# Designing a minibinder against a LuxR-type helix-turn-helix protein

The target is an HTH luxR-type domain-containing protein from Sunxiuqinia dokdonensis, and the binder is an 84-residue helical miniprotein.

Target sequence: MNEEAALTKLIEHFSTELYIFAFGLVKRKEVAEEIVSDIFFRLWNERQNIGRIHNIRSYLITAVRNNSLTYLRSKNNKPHLTLDEIDTFELEPLQCPETILIDKETMGLINRSIAQLPAKNKMIFTLAKINGLKYKEIALLMNISTRTVENHIAAAIERIDTILSRENQRELDQLKKVISTTILLFLHFF

Starting binder: SALELELRLELRFLKKVFKKMAKEASSEEQVEAYEKHFRKKIELIRKKAESLSPEEKERVEEEIEELQRSMDRNIEEFRRRNAS

Predicted structure:
């Protein structure tokens, strides 16, 4: 097996989304980058067992959770901290891909809307929409029910939609083309 | 940018991998083959980095230089270990 080439493809595919979740938890760029690079190194080091990984995406996100919690437990003197007990989650402002034509004011509105989400909603939204986890996988990762995951996602989408509708009515007519379910579909493509 | 982040993470990964491979190497010929292979990977990364802004390219190049320094240290440690 050309393990190094396979790992390079995993790095290309997963690096940004793993970083986003790690940073959301640890809030320090250098720590998040080290967590992600250590995960890929550990996967390479144990590469003979890669064939036993049923769901590589879920495996990598679980590793991010575990390494991030290890850091937070030490930093905060909370040796039993769990993911569902996290009361802050940070999401760096999203960048518009060059292939999607959305202006700066619209991206600013989207980023402000996401930033206003409660921490748990923001985390679950990130896992679903950025990390691409299925609701059942998020439920297992966070040790909560699938119904709770669904409720958090629905609440996040509704809050974003409400904020976008309110801002559009208060701002300028030139923003009229940016309010729609299209903005939420754009978030889906991350 | 997402590309800069990806390249920097790959370089940090490669640094950890080379260190392990050099530590486990059993011959000078093996270490030299590893070095040659990793230098090719560095050139591919430089090629990908051509599309980055000047500031992003500078940060990627700094990581490349750190990888190269790390590789040199690991090769020297191998040679020292096998000289005795």
């Amino acid at each position: 097996m050309n393990e190094e080439a396979a790992l390079t493809k995993l790095i290309e595919h997963f690096s940004t989304e793993l970083y986003i979740f790690a940073f959301g938890l640890v809030k320090r760029k250098e720590v998040a980058e080290e967590i992600v690079s250590d995960i890929f190194f550990r996967l390479w080091n144990e590469r003979q067992n890669i064939g036993r990984i049923h769901n590589i995406r879920s495996y990598l996100i679980t590793a991010v959770r575990n390494n991030s919690l290890t850091y937070l437990r030490s930093k905060n003197n909370k040796p039993h901290l769990t993911l569902d007990e996290i009361d802050t989650f940070e999401l760096e402002p999203l960048q518009c891909p060059e292939t999607i034509l959305i202006d700066k004011e619209t991206m600013g509105l989207i980023n402000r809307s996401i930033a206003q989400l409660p921490a748990k909603n923001k985390m679950i939204f990130t896992l679903a929409k950025i990390n691409g986890l299925k609701y059942k996988e998020i439920a297992l990762l966070m040790n909560i029910s699938t119904r709770t995951v669904e409720n958090h996602i629905a609440a996040a989408i509704e809050r974003i939609d409400t904020i976008l509708s309110r801002e559009n009515q208060r701002e300028l007519d030139q923003l009229k083309k940016v309010i729609s379910t299209t903005i939420l579909l754009f978030l889906h493509f991350f | 940018s997402a590309l800069e982040l990806e390249l920097r993470l790959e370089l940090r990964f490669l640094k950890k991998v080379f260190k392990k491979m050099a530590k486990e190497a059993s011959s000078e010929e093996q270490v030299e083959a590893y070095e040659k292979h990793f230098r090719k990977k560095i050139e591919l990364i430089r090629k990908k980095a051509e599309s980055l802004s000047p500031e992003e390219k500078e940060r990627v190049e700094e990581e490349i230089e750190e990888l190269q320094r790390s590789m040199d240290r690991n090769i020297e440690e191998f040679r020292r270990r096998n000289a005795s």

The site lies mainly on helices near the target's N-terminus. It combines acidic residues (Glu4, Glu12, Glu33, Glu34, Asp38) with hydrophobic ones (Leu7, Ile11, Val36, Phe40, Phe41, Trp44). All structures and binding effects here are computed, and none has been tested by experiment. Every change is made in the binder.

## Trial 1: p.Glu6Met, p.Lys20Arg

Against the starting design, this pair is predicted to be beneficial. Binder Met6 packs against target Glu12 as Glu6 did, but without the like charge, which plausibly relieves repulsion. Further along the first helix, Arg20 trades packing on target Phe41 and Trp44 for a hydrogen bond to Asn45. Either change could be responsible, and both carry forward in the best design so far.

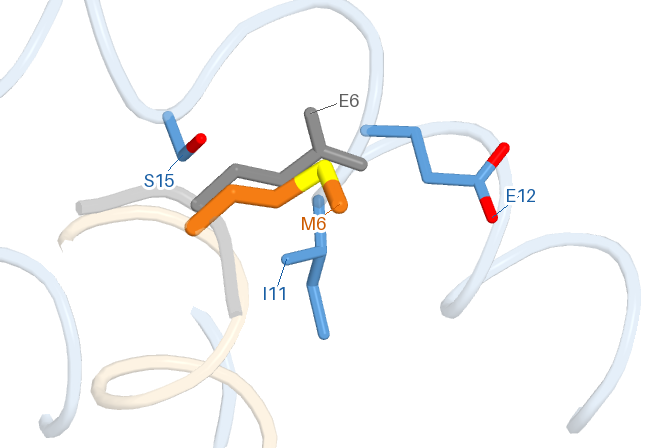
The p.Glu6Met change, with the old side chain gray, the new one orange, and target Ile11, Glu12 and Ser15 blue. Throughout, dashed lines are the polar contacts of just the one model drawn; some don't hold up in repeat predictions, and the text doesn't count them.

## Trial 2: p.Arg8Lys, p.Val17Pro

The modelled interaction gets much weaker, and no reliable pose emerges. Binder Arg8 had a salt bridge to target Glu33, while Val17 rested on target Phe41 and Trp44. Lysine keeps the charge, but proline lacks a backbone NH and may distort the helix. Neither change is kept.

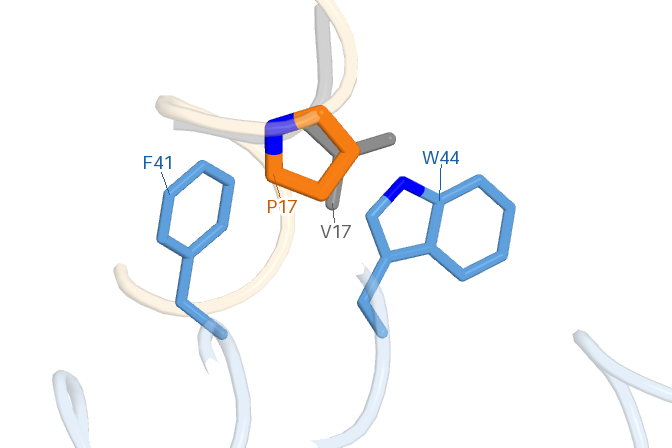
The p.Val17Pro change overlaid on the earlier pose, beside target Phe41 and Trp44.

## Trial 3: p.Met6Ile, p.Arg12Asn, p.Lys16His

This combination is predicted to be very harmful and is discarded. Its pose is uncertain, so only the old contacts offer clues. Binder Met6 lay against target Glu12, Arg12 paired with target Glu30 and Glu33, and Lys16 with target Glu34 and Asp38. Shorter, largely uncharged replacements at 12 and 16 probably cannot sustain those salt bridges.

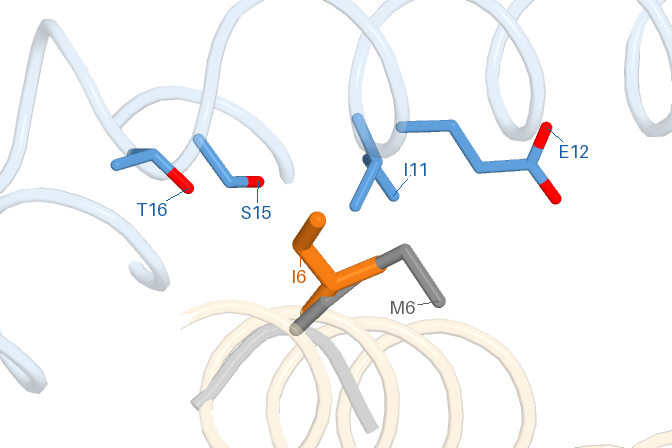
The p.Met6Ile change near target Ile11, Glu12, Ser15 and Thr16.

## Trial 4: p.Arg8Tyr, p.Arg12Pro, p.Val17Ala

The variant underperforms badly in silico and is dropped. The model cannot place it convincingly. Both binder arginines that paired with target Glu33 are gone, proline interrupts the helix, and alanine offers target Phe41 and Trp44 less surface than valine. Any of these could contribute.

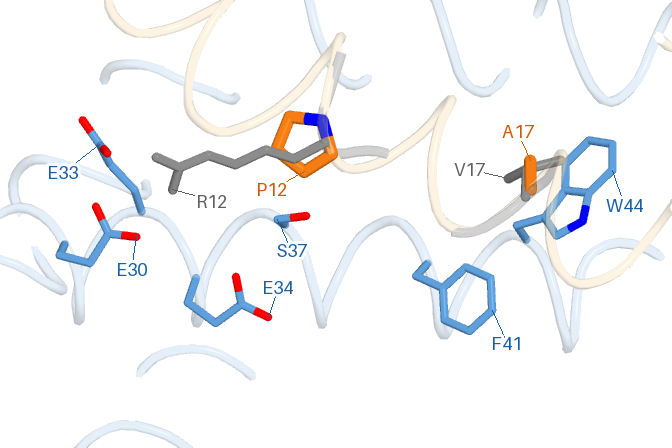
The p.Arg12Pro and p.Val17Ala changes overlaid on the earlier pose, with target Glu33, Glu34, Phe41 and Trp44.

## Trial 5: p.Leu9Val, p.Glu10Tyr, p.Phe13Ala

These changes are predicted to diminish binding sharply and are not retained. No dependable pose results. Binder Phe13 sat among target Leu7, Ile11, Phe40, Phe41 and Trp44, a space alanine would leave mostly empty. Valine also shortens binder residue 9, which touched target Glu33 and Val36, whereas binder Glu10 had only grazed target Thr8.

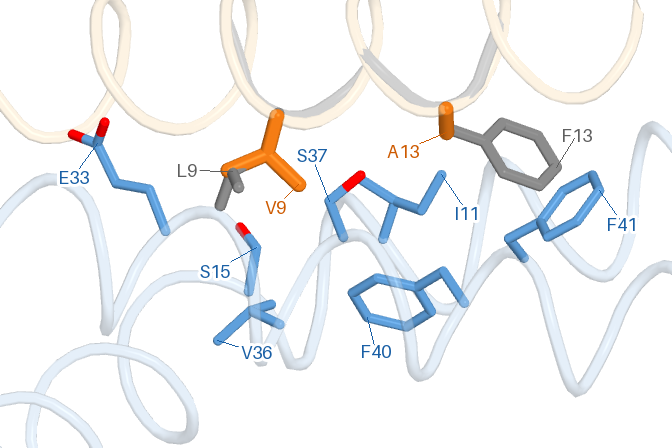
The p.Phe13Ala and p.Leu9Val changes overlaid on the earlier pose, with target Ile11, Val36, Phe40 and Phe41.

## Trial 6: p.Met6Glu, p.Lys16Arg

The pair is predicted to be strongly deleterious, so Met6 and Lys16 stay. The binder's placement becomes unclear. Glutamate would bring a negative charge back beside target Glu12. Arginine could in principle still pair with target Glu34 and Asp38, so the old contacts do not fully explain a loss this large.

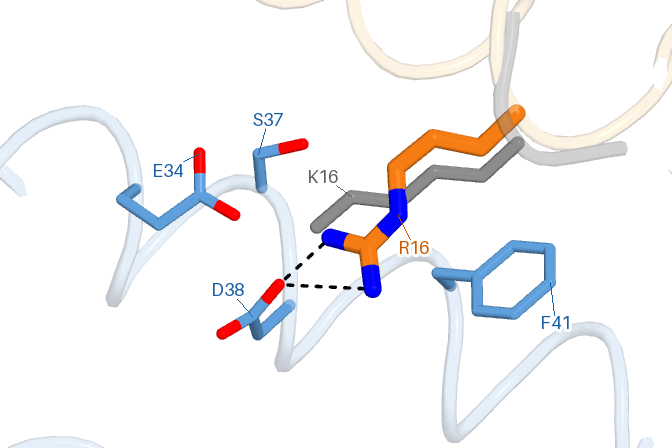
The p.Lys16Arg change near target Glu34, Ser37, Asp38 and Phe41.

## Trial 7: p.Arg12Phe, p.Phe13Leu

Here the modelled interaction weakens greatly, and the variant is set aside without a trustworthy pose. Phenylalanine at binder position 12 cannot form salt bridges with target Glu30 and Glu33. Leucine at 13 remains hydrophobic but may fit the target's aromatic patch less well than a ring.

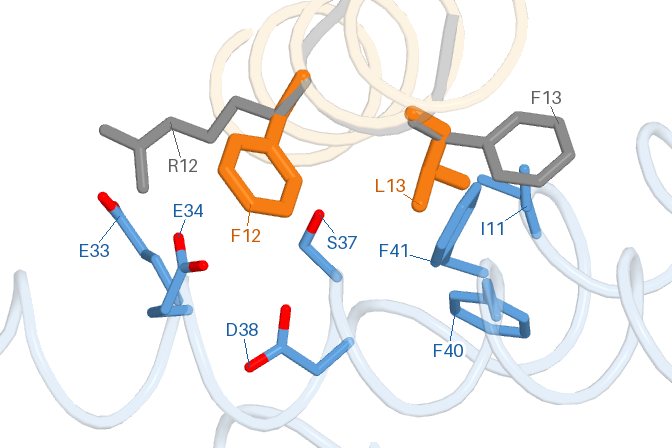
The p.Phe13Leu and p.Arg12Phe changes overlaid on the earlier pose, with target Glu33, Glu34, Phe40 and Phe41.

## Trial 8: p.Met6Glu, p.Leu14Tyr

This variant underperforms the best design so far in silico and is not adopted. Binder Tyr14 gains a hydrogen bond to target Thr8, where leucine had no stable contact. However, Glu6 again puts like charge beside target Glu12, and binder Lys41 loses its packing on target Glu4. These costs may outweigh the new bond.

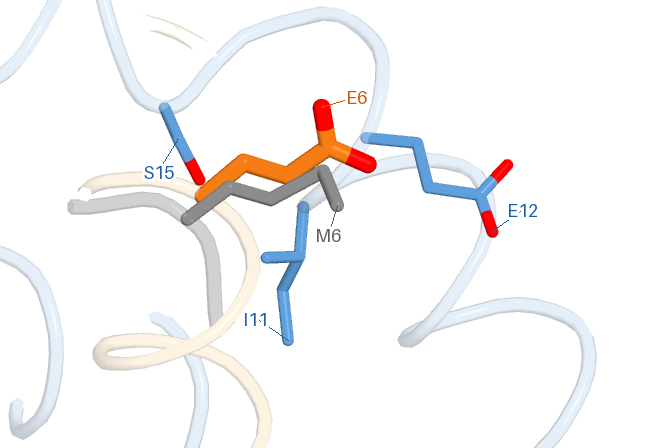
The p.Met6Glu change beside target Ile11, Glu12 and Ser15.

## Trial 9: p.Lys16Glu, p.Arg20Lys

A large loss of binding is predicted, and both changes are rejected. No pose is well supported. Binder Lys20 was compatible with the starting pose, so suspicion falls more on Glu16, which would face target Glu34 and Asp38 with repulsion instead of attraction.

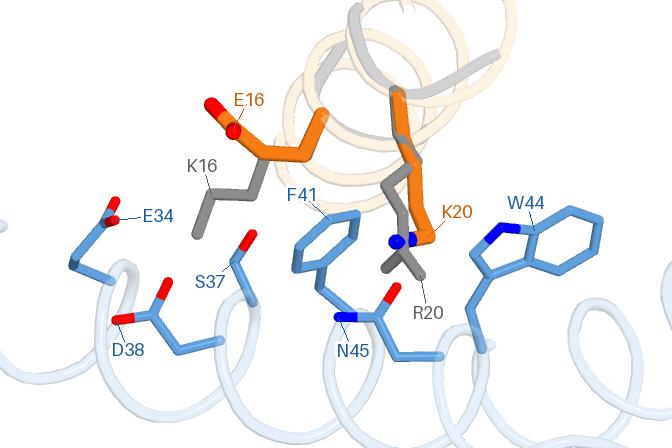
The p.Lys16Glu and p.Arg20Lys changes overlaid on the earlier pose, with target Glu34, Asp38, Trp44 and Asn45.

## Trial 10: p.Leu5Phe, p.Arg8Glu, p.Lys16Glu

Together these are predicted to be severely harmful, and none is kept. The model finds no convincing arrangement. Reversing the charges at binder positions 8 and 16 probably sets them against their former partners, target Glu33, Glu34 and Asp38. The effect of enlarging binder Leu5, which touched target Tyr19 and Glu33, cannot be separated out.

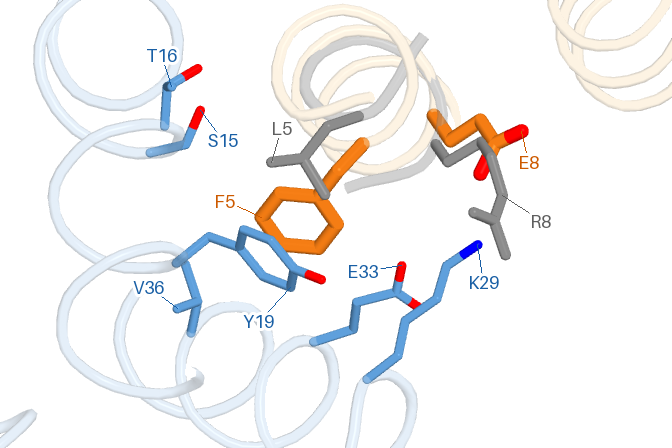
The p.Leu5Phe and p.Arg8Glu changes near target Thr16, Tyr19, Lys29 and Glu33.

## Trial 11: p.Arg8Ala, p.Lys16Asn

The design falls far behind in silico and is abandoned. Its pose is again unresolved. Neutral replacements remove the binder's salt bridges from these positions to target Glu33, Glu34 and Asp38, suggesting that merely avoiding repulsion is not enough here.

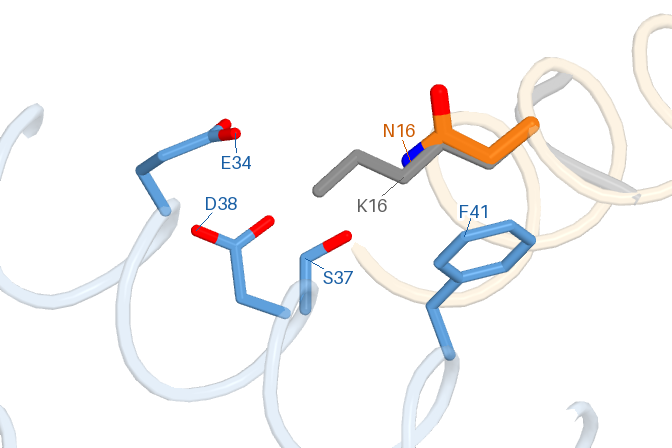
The p.Lys16Asn change overlaid on the earlier pose, with target Glu34, Ser37, Asp38 and Phe41.

## Trial 12: p.Leu9Arg, p.Lys48Asp

Predicted binding diminishes greatly, so neither change carries forward. Without a credible pose, the reasons are tentative. Arginine puts a long, charged group where binder Leu9 nestled against target Val36. On the binder's second helix, Asp48 gives up a salt bridge to target Glu12 and may repel it.

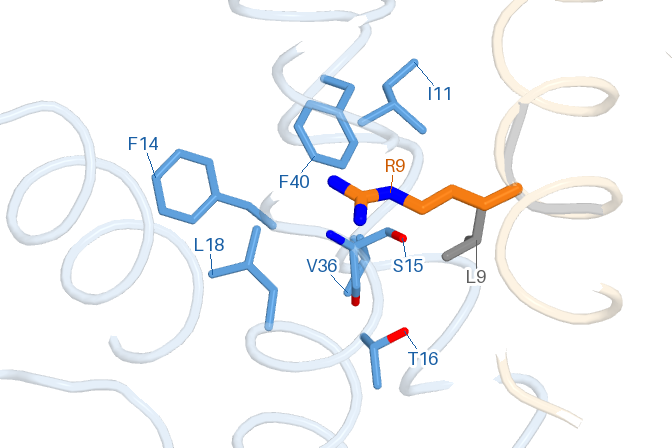
The p.Leu9Arg change overlaid on the earlier pose, among target Ile11, Ser15, Val36 and Phe40.

## Trial 13: p.Ala2Gly, p.Val17Leu, p.Met21Asn

The modelled interaction becomes far weaker, and the changes are discarded. The binder shifts: residue 17 leaves target Phe41 and Trp44 for Tyr19 and Glu33, Asn21 meets target Lys29, and Gly2 brushes target Trp44. The new contacts apparently do not compensate for the old, though they do not reveal which change causes the move.

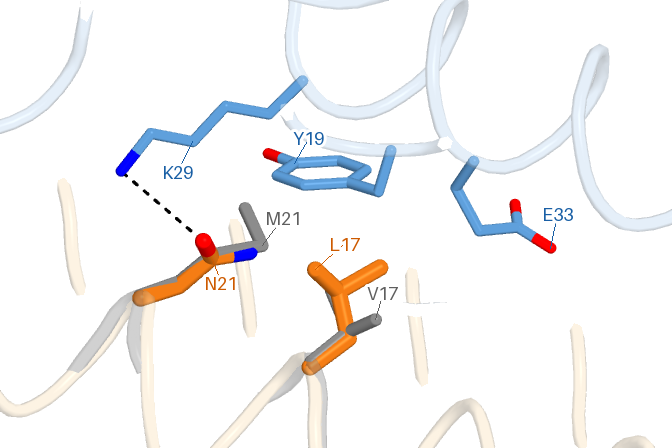
The p.Val17Leu and p.Met21Asn changes near target Tyr19, Lys29 and Glu33, with the old binder overlaid on the new pose.

## Trial 14: p.Leu9Gln, p.Phe13Val

This pair is predicted to be highly deleterious and is dropped. It yields no reliable pose. Binder residue 9 turns polar beside target Val36, while valine at 13 is probably too small to span target Leu7, Ile11 and the neighbouring aromatic rings.

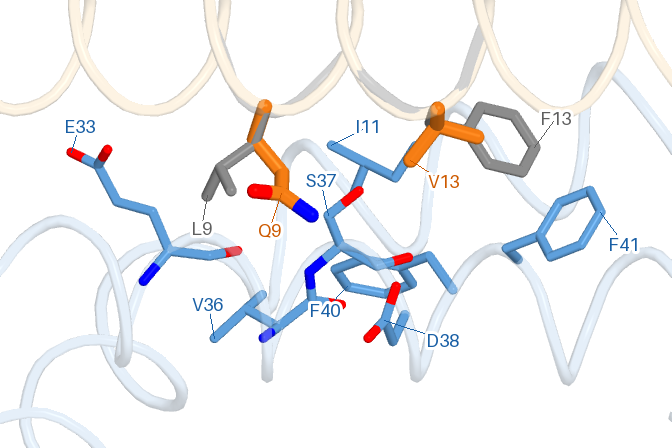
The p.Phe13Val and p.Leu9Gln changes overlaid on the earlier pose, with target Ile11, Val36, Phe40 and Phe41.

## Trial 15: p.Met6Glu, p.Arg20Lys, p.Lys41Gln

The variant underperforms by a wide margin in silico and is not kept. Binder Lys20 still hydrogen-bonds to target Asn45 and packs on Phe41 and Trp44, but Glu6 faces target Glu12, and Gln41 loses the salt bridge to target Glu4. This sequence is simply the starting design plus p.Lys41Gln. Since the start trailed by less, binder Lys41 appears to matter.

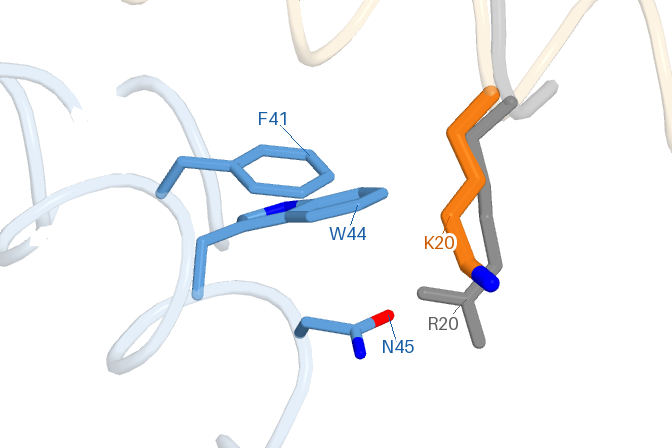
The p.Arg20Lys change beside target Phe41, Trp44 and Asn45.

## Trial 16: p.His37Ile, p.Lys41Glu

Both changes together are predicted to weaken binding drastically, and they are rejected. The pose is indeterminate. Binder His37 and Lys41 held target Glu4 through a hydrogen bond and a salt bridge. Isoleucine's side chain cannot make that hydrogen bond, and glutamate would likely repel the same partner.

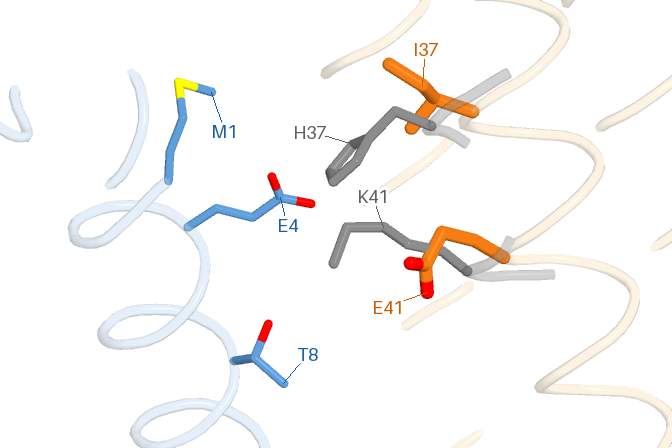
The p.Lys41Glu and p.His37Ile changes near target Met1, Glu4 and Thr8.

## Trial 17: p.Leu9Ile, p.Glu10Met, p.Ala83Gly

These changes are predicted to boost binding greatly, and all are retained. Binder Ile9 keeps leucine's contacts with target Glu33 and Val36 and adds Ser15 and Ser37. Met10 packs on target Thr8 and Ile11, where glutamate only skimmed Thr8, and binder Arg12 gains a salt bridge to target Glu34. Loop residue 83 has no stable target contact before or after. Fuller hydrophobic packing is a likely explanation, although no change is tested alone.

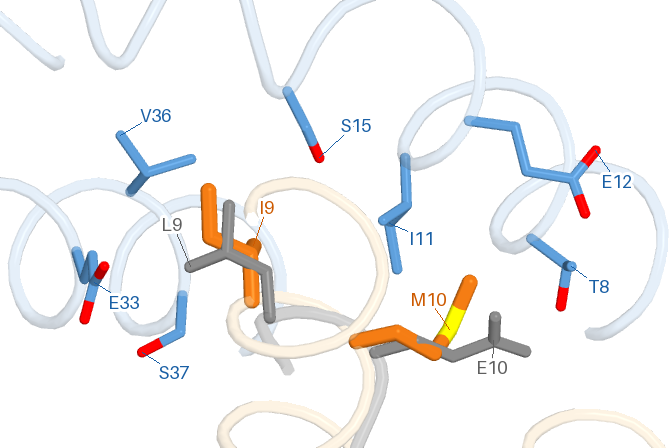
The p.Leu9Ile and p.Glu10Met changes among target Thr8, Ile11, Ser15, Glu33, Val36 and Ser37.

## The resulting design

The best design overall comes from trial 17 and carries p.Glu6Met, p.Leu9Ile, p.Glu10Met, p.Lys20Arg and p.Ala83Gly. It far outperforms the start in silico, and its interface is modelled with confidence.

Final binder: SALELMLRIMLRFLKKVFKRMAKEASSEEQVEAYEKHFRKKIELIRKKAESLSPEEKERVEEEIEELQRSMDRNIEEFRRRNGS

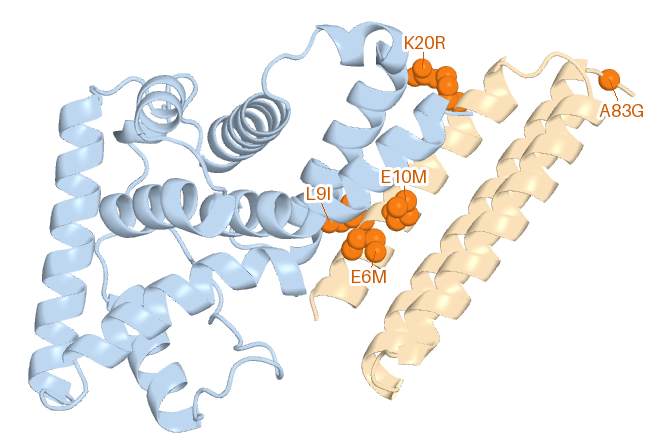
The final complex, with the target pale blue, the binder pale orange, and side chains that differ from the start as orange spheres.

## What this target wants

The predictions favor an unbroken first helix with a hydrophobic face. Binder Phe13 supplies a large ring for the patch around target Ile11 and Phe40, while Val17 and Met21 cover target Trp44. Isoleucine at 9 and methionine at 6 and 10 extend the packing.

Around that face, the predictions favor positive charge: binder Arg8, Arg12 and Lys16 for target Glu33, Glu34 and Asp38, Lys41 for target Glu4, and Lys48 for target Glu12. Binder His37 and Arg20 add hydrogen bonds to target Glu4 and Asn45, respectively.

Because changes come in groups, these individual preferences remain inferences. The models argue against proline in the first helix, smaller residues at 13, polar residues at 9, loss of the salt bridges, and acidic side chains at binder positions 6, 8, 16, 41 and 48.